The target is phosphopantetheine adenylyltransferase from Planctomycetota.

Target sequence: MSSANSSACYVGSFDPMTLGHLDIIRRAARIFGQVTVGIGINPDKNALFSPGERLELCRAAVSGFPNVEVRGFDGLAVEFVRSCGSRILLRGVRTLSDIEAEFSMTLTNRVLDDEIESVFLMSDERFAHISSSLIRQIAKMTRERVRDRLKDFVPEPIIGPLIRRIQELEAAG

Starting minibinder sequence: MSHEEVYEIMKEVIDEEGWELLSRTVEEDSITFKVTKKGSKLAIEYISPDIIVIRFIENADESAFKFIKRFIEKLRSR

Here is the predicted structure of the unmutated complex.
């Protein structure tokens, strides 16, 4: 089914956005006429970046895709999808083992709103190991090559801000 | 991989997992299959080895998960 006229939403906390997330967005941008990246802005005391910071960083990371926009939202992902005028919620799958977890989430979302379709996109397996906790641990390393290491994990615009934020947290701590 | 090669793989998975092909649609840049088994219905659109769109049309159960996993395994093993 051609999706050239369809819009789709890809939601997450993006704290921060990783190369895994960007890979899914890039693939979605080739399939759908419009992609809206939704950043959940509900209060979270453990968040690394504020909602405004996450919006700014995500917009910088996706600026090369003319059919991708970024919006903040509160509430349920299915409600956000409808507010964008879409019926498609994108889910990224990094590995074959992730399919079971994504499948469970799909069942939950169908209970909440059965008119929203979940669409799964497979990411490059090179990004299977990337997680927020791993990225935070790498950024905490006091080594001359931390910036070079992070290039394999997060989009370039996020690297500087990530290192600074982690250093601020360590100093306050 | 050509659309015909993907179709051969899809037919193998359909037979192995006991599913039924409802439709096959070939477009310039993709091939889409609608498949069903016991009330589960999926649409699977192959664009490239790295871009596979999976849509759950009706009821999602363990057999649907197994079908999807098997199809992806075969695609990646060639």
């Amino acid at each position: 089914m051609s999706s050239a006229n369809s819009s789709a939403c890809y939601v997450g906390s993006f704290d921060p956005m990783t190369l895994g997330h960007l890979d899914i967005i890039r693939r979605a941008a080739r399939i759908f006429g419009q992609v809206t990246v939704g950043i959940g802005i509900n209060p979270d005391k453990n968040a690394l970046f504020s909602p405004g910071e996450r919006l700014e960083l995500c917009r910088a990371a996706v600026s090369g895709f003319p059919n991708v926009e970024v919006r903040g939202f509160d509430g349920l992902a299915v409600e956000f999808v409808r507010s964008c005028g879409s019926r498609i919620l994108l889910r990224g799958v990094r590995t074959l083992s992730d399919i079971e977890a994504e499948f469970s989430m799909t069942l939950t979302n169908r209970v909440l709103d059965d008119e929203i379709e979940s669409v799964f996109l497979m990411s490059d397996e090179r990004f299977a190991h990337i997680s927020s906790s791993l990225i935070r641990q790498i950024a905490k390393m006091t080594r001359e090559r931390v910036r070079d290491r992070l290039k394999d994990f997060v989009p370039e615009p996020i690297i500087g801000p990530l290192i600074r934020r982690i250093q601020e947290l360590e100093a306050a701590g | 991989m050509s659309h015909e090669e993907v179709y051969e793989i899809m037919k193998e998975v359909i037979d192995e997992e006991g599913w039924e092909l409802l439709s096959r649609t070939v477009e310039e840049d993709s091939i889409t299959f609608k498949v069903t088994k016991k009330g589960s219905k999926l649409a699977i659109e192959y664009i490239s080895p790295d871009i596979i769109v999976i849509r759950f049309i009706e009821n999602a159960d363990e057999s649907a998960f197994k079908f999807i996993k098997r199809f992806i395994e075969k695609l990646r093993s060639r």

All structures and binding outcomes here are computational predictions, with no experimental measurements behind them.

We begin with three binder substitutions, R55F, I57K and A60I, and the design is predicted to bind better. The starting binder cannot be placed reliably on the target, but this one can. On its fourth strand, Phe55 rests against target Val119 and Lys57 forms a salt bridge with target Glu117. In the following loop, Ile60 meets the target's Phe103, Leu107 and Arg110. These pairings make chemical sense, though we cannot separate their contributions. All three carry forward.

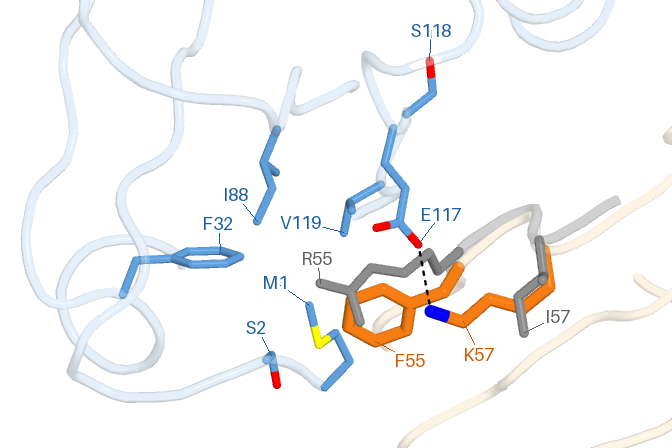
R55F and I57K near target Phe32, Glu117 and Val119, with old side chains in gray, new ones in orange and target residues in blue. Each close-up shows one of several predicted models, with close polar atoms joined by dashes; the discussion ignores those that don't recur across predictions.

On the same strand we try F56L, and the modelled interface improves. Leucine keeps phenylalanine's contacts with target Thr106, Arg110, Ser118 and Phe120, adding Phe103 and a backbone hydrogen bond with Ser118. Binder Lys57 also settles against target Glu117. Perhaps the smaller, branched side chain lets the strand sit more snugly. We keep Leu56.

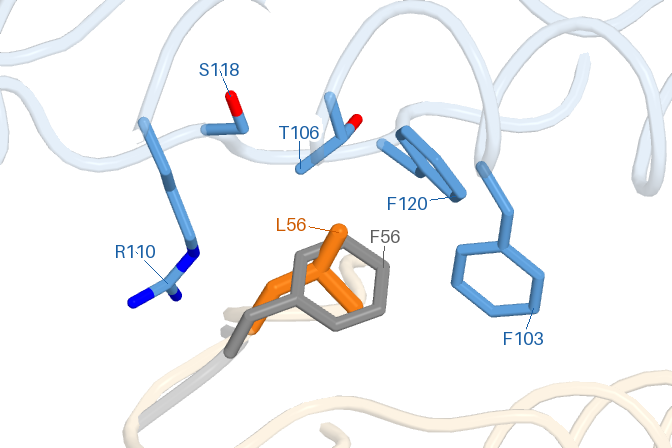
F56L among target Phe103, Thr106, Arg110, Ser118 and Phe120.

The next design pairs S48L with F65Y and is predicted to be strongly deleterious. Beforehand, Ser48 in a binder loop has no lasting target contact, while Phe65 on the second helix lies against target Ile99, Glu100 and Phe103. Afterwards there is no reliable bound arrangement to inspect. Both substitutions are dropped.

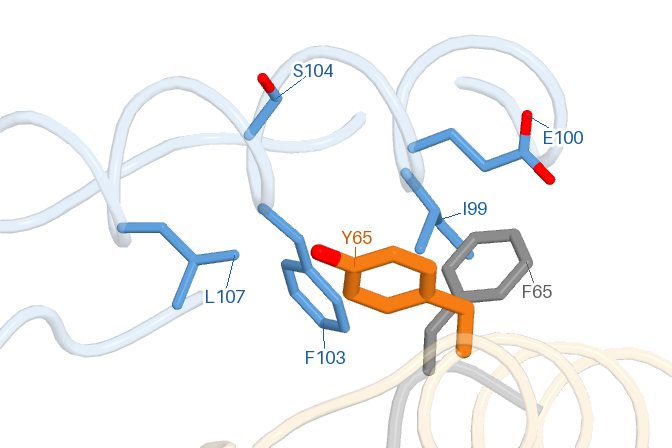
F65Y, made alongside S48L, near target Ile99, Glu100, Phe103 and Leu107.

What about F65Y alone? This design is far less likely to bind, by the model. Again the phenylalanine's defined contacts give way to an uncertain placement, so in this background one added hydroxyl is enough to do the damage, although we cannot see how. Phe65 stays.

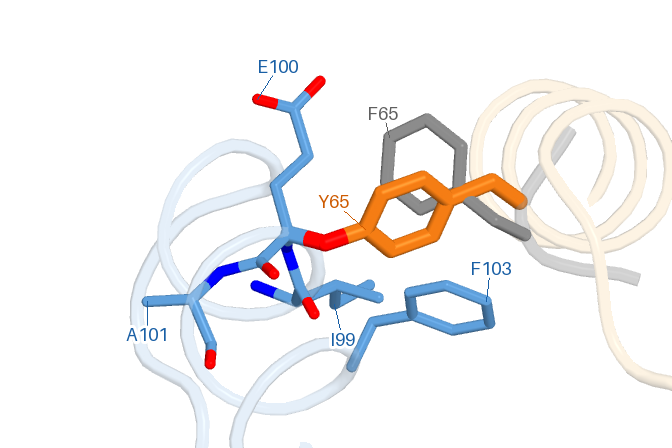
F65Y beside target Ile99, Glu100, Ala101 and Phe103.

Now we shorten two isoleucines with I52V and I72V, which together are expected to hurt. On the fourth strand, Val52 retains both the backbone hydrogen bond and the packing with target Met122. On the second helix, Val72 still touches target Leu96 and Met122, and adds Ile99. These contacts do not explain the setback, and we return to the best design so far.

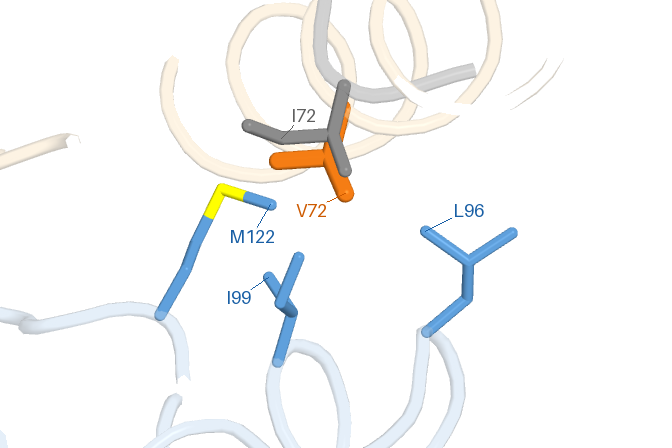
I72V with target Leu96, Ile99 and Met122.

Combining I52V with I47V instead is predicted to be beneficial. Binder position 47, on the third strand, still meets target Ile31, and position 52 still holds target Met122. Nearby, binder Ile51 gains target Ile31, while binder Ile54 loses its packing against target Phe120. A subtle repacking may be responsible, and both valines carry forward. The comparison casts suspicion on I72V in the previous design, without isolating it.

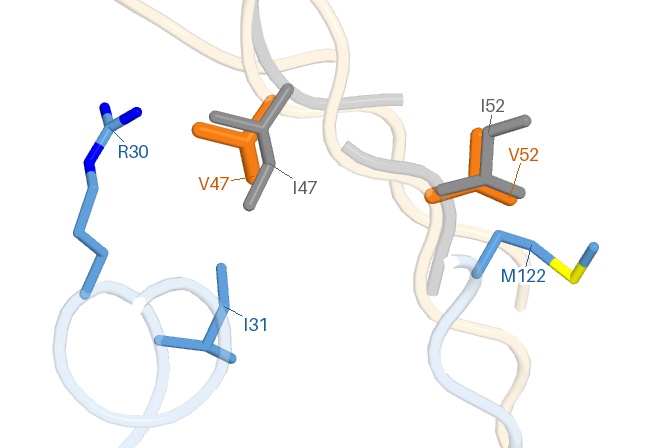
I52V and I47V with target Arg30, Ile31 and Met122.

Next come D29E and L75V, and they are expected to help. Neither original residue engages the target consistently. Now Glu29, in a binder loop, forms a salt bridge with target Arg30, plausibly because its extra methylene provides the reach. Val75, on the second helix, makes a hydrophobic contact with target Met122. Either could account for the gain, and we keep both.

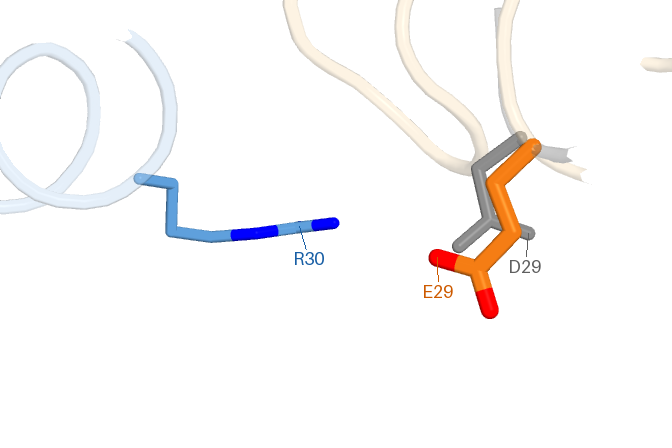
D29E and target Arg30.

With S48L and V53A, the design is predicted to bind better. Binder Ser48 has by now acquired a backbone hydrogen bond to target Arg30, whereas Leu48 only grazes that residue. On the fourth strand, Val53 sits against target Ile31 and Leu121, whereas Ala53 just brushes those residues, Val119 and Phe120. Binder Glu45 gains a hydrogen bond to target Ser3, and binder Val47 loses target Ile31. Such mostly lighter contacts offer no clear explanation, but this becomes the best design so far.

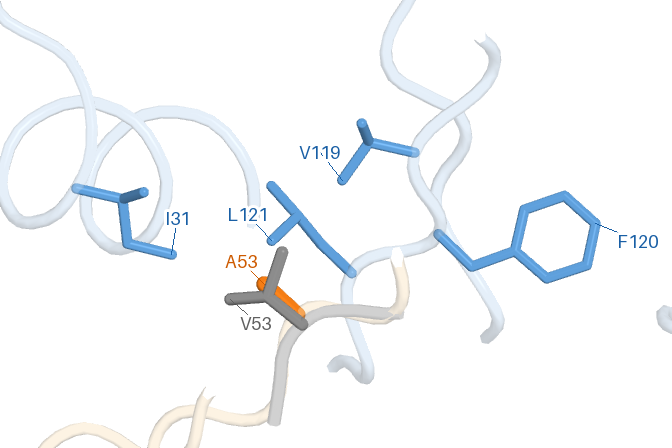
V53A near target Ile31, Val119, Phe120 and Leu121.

We return to position 56 with L56F, and the modelled interface deteriorates sharply. Phenylalanine touches target Phe103 and Phe120, but gives up leucine's contact with Thr106 and its backbone hydrogen bond with Ser118. On the binder's helix, Ile68, Lys69 and Val75 lose target Phe120, Ile99 and Met122, respectively. The larger ring may be propping the surfaces apart. Leu56 stays.

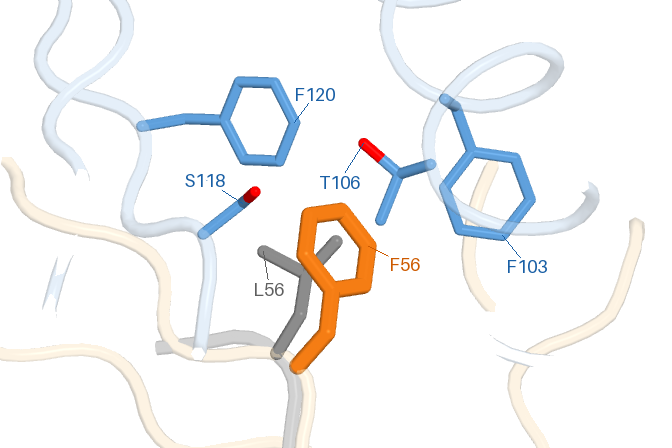
L56F among target Phe103, Thr106, Ser118 and Phe120.

A design carrying L56W and K57R is predicted to bind far worse. Trp56 preserves leucine's contacts, including the backbone bond, and adds packing with target Phe103 and Ser118. Arg57 keeps the salt bridge to target Glu117, but now leans on target Met1 instead of that glutamate. Meanwhile, binder Phe65 loses target Ile99 and binder Ile68 loses target Phe120. Bulk at position 56 may again displace the helix, though arginine could share the blame. We keep neither.

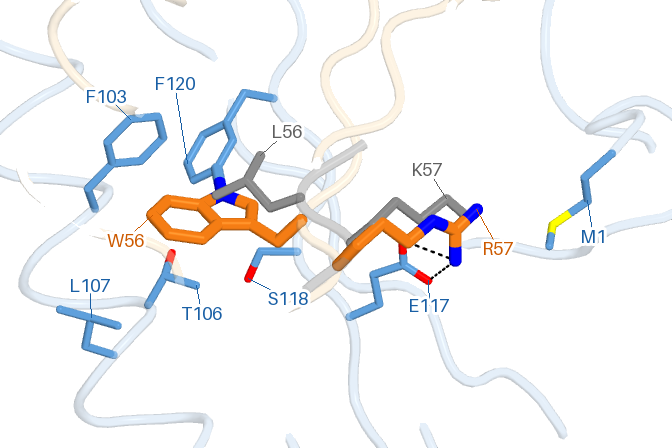
L56W and K57R with target Met1, Phe103, Thr106, Glu117 and Phe120.

On the second helix, E73F is predicted to be neutral. Both glutamate and phenylalanine lie against target Leu96, and binder Lys69 picks up a salt bridge with target Glu100. The ring finds no additional partner, which may be why extra hydrophobicity buys nothing here. Glu73 remains.

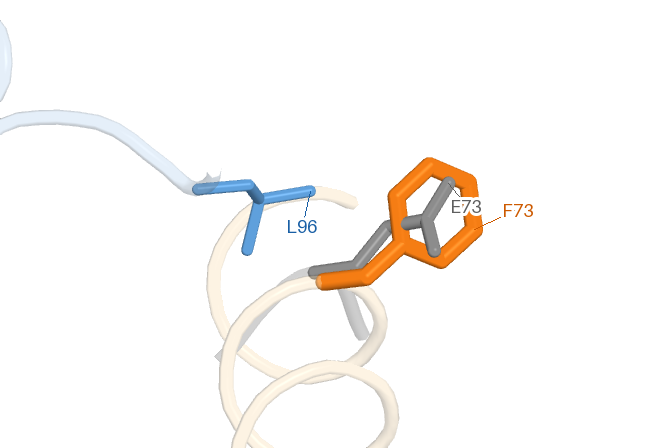
E73F next to target Leu96.

Back on the fourth strand, F55W with K57I is expected to hurt badly. Tryptophan retains phenylalanine's contacts with target Met1, Phe32 and Val119 and spreads onto Ser3, Ile88 and Glu117. Uncharged Ile57, however, gives up the Glu117 salt bridge and merely skims target Arg110. The binder also loses its hydrogen bonds from Glu45 to target Ser3 and from Leu56 to target Ser118, along with Ile68's contact with target Phe120. The missing charge, the larger ring or both could be responsible, and the pair is discarded.

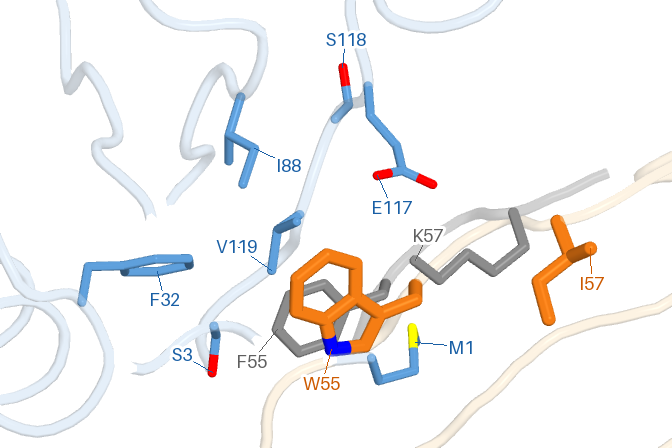
F55W and K57I near target Met1, Phe32, Ile88, Glu117 and Val119.

Now we combine H3F with F65Y, and the design is more likely to bind, by the model. Position 3, on the binder's first helix, has no persistent target contact as either residue. Tyr65 keeps phenylalanine's contacts with target Ile99 and Phe103 and adds Glu100, while binder Glu45 loses its hydrogen bond to target Ser3. Remember that this same tyrosine is strongly disfavored in an earlier background. The intervening substitutions may have made room for it, or Phe3 may act indirectly. Both carry forward.

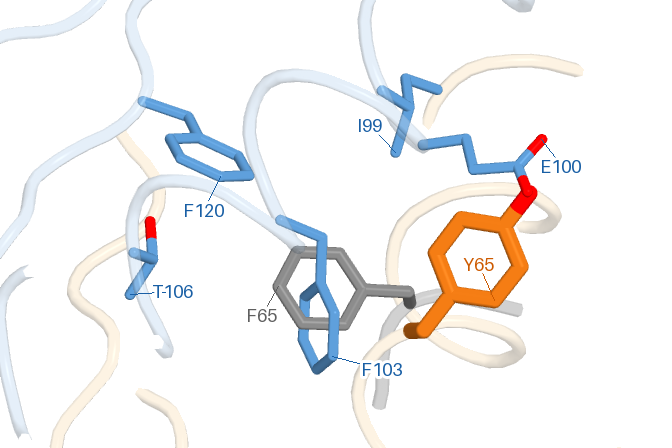
F65Y, made alongside H3F, with target Ile99, Glu100, Phe103 and Phe120.

Trimming position 56 with L56A is predicted to be highly deleterious. Alanine preserves the backbone hydrogen bonds to target Arg110 and Ser118, but loses leucine's packing against Phe103, Thr106 and Phe120. Target Phe120 also trades binder Ile68 for binder Ile54. Backbone bonding apparently cannot make up for leaving this largely hydrophobic patch underfilled, so we retain leucine.

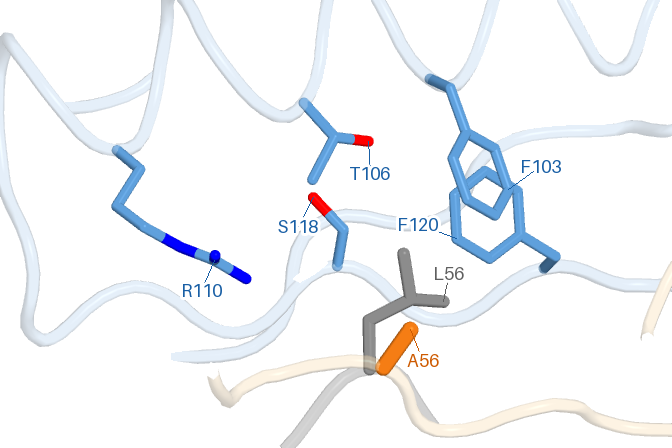
L56A among target Phe103, Thr106, Arg110, Ser118 and Phe120.

Reversing a charge on the third strand with E45R leaves the modelled interface about as good as before. Glutamate makes only glancing contact with target Met1, Ser2, Ser3 and Ile31, and arginine does likewise with Ser3 and Ile31. This position seems too peripheral for its charge to matter much. We stay with Glu45.

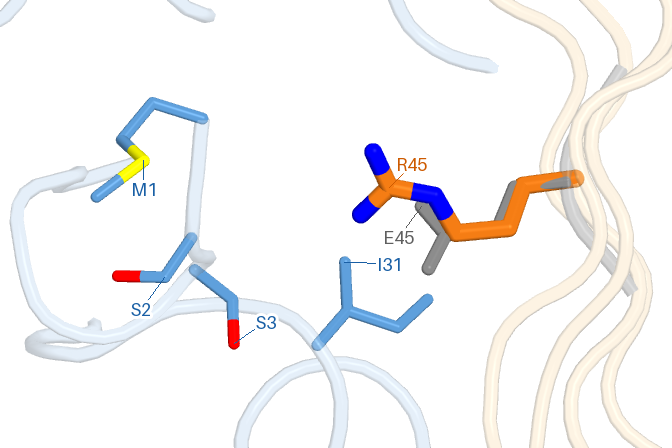
E45R near target Met1, Ser2, Ser3 and Ile31.

On the second helix, I68V is expected to make little difference. Isoleucine contacts target Phe120, whereas valine contacts target Phe103. Binder Leu56 loses Phe103 in turn, and binder Glu45 regains its hydrogen bond to target Ser3. These exchanges may roughly cancel, and Ile68 is retained.

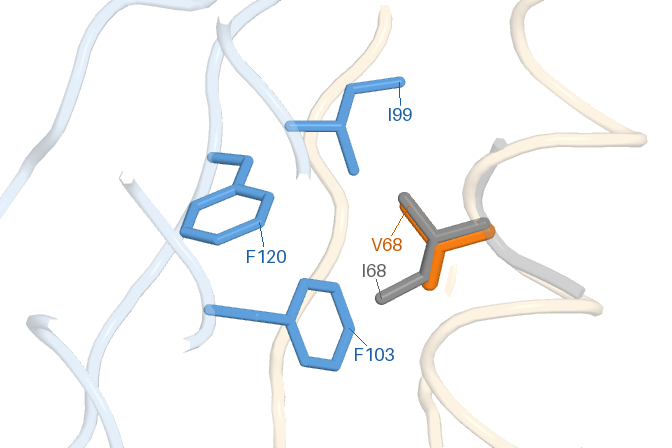
I68V with target Ile99, Phe103 and Phe120.

The best design overall is therefore the one reached with H3F and F65Y, which also carries D29E, I47V, S48L, I52V, V53A, R55F, F56L, I57K, A60I and L75V. It has a confidently modelled interface and is predicted to bind far better than the start.

Final sequence: MSFEEVYEIMKEVIDEEGWELLSRTVEEESITFKVTKKGSKLAIEYVLPDIVAIFLKENIDESAYKFIKRFIEKVRSR

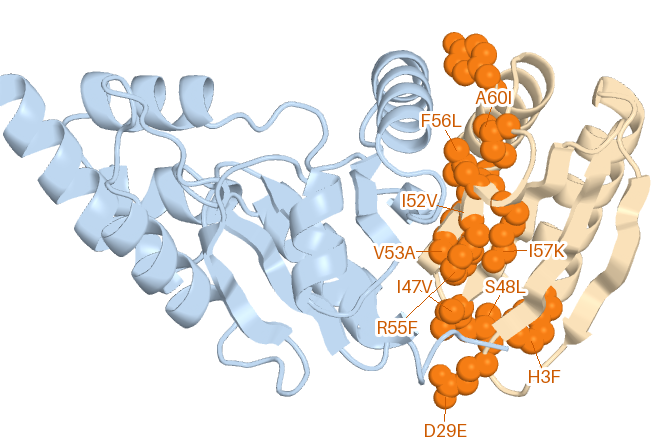
The whole final complex, with the target in pale blue, the binder in pale orange and side chains that differ from the start as orange spheres.

So what does this target want? The predictions favor a binder strand that pairs with the target's own, through backbone hydrogen bonds from binder positions 52, 54 and 56 to target Met122, Phe120 and Ser118. The clearest preference is for a medium-sized hydrophobic side chain at 56, where leucine fits against target Phe103, Thr106 and Phe120. Beside it, the favored combination is phenylalanine at 55, against target Phe32 and Val119, and positively charged lysine at 57, facing target Glu117. The binder's acidic Glu29 and Asp50 complement target Arg30 and Arg27, with binder Ile51 lying against both arginines and Ile31.

The predictions also favor a largely hydrophobic face next to that strand. Binder Ile60, Ala64 and Tyr65 cover target Phe103, and either isoleucine or valine serves at 68. Binder Ile72 and Val75 meet target Met122, while binder Arg76 offers hydrogen bonds to the target backbone at Val93, Arg94 and Ser123.

They argue against alanine or phenylalanine at 56, and against the pairs L56W with K57R, F55W with K57I, and I52V with I72V. Tyrosine at 65 depends on the rest of the binder. Above all, the predictions favor side chains that let strand and helix sit on the target together, even when a larger residue would touch more of it.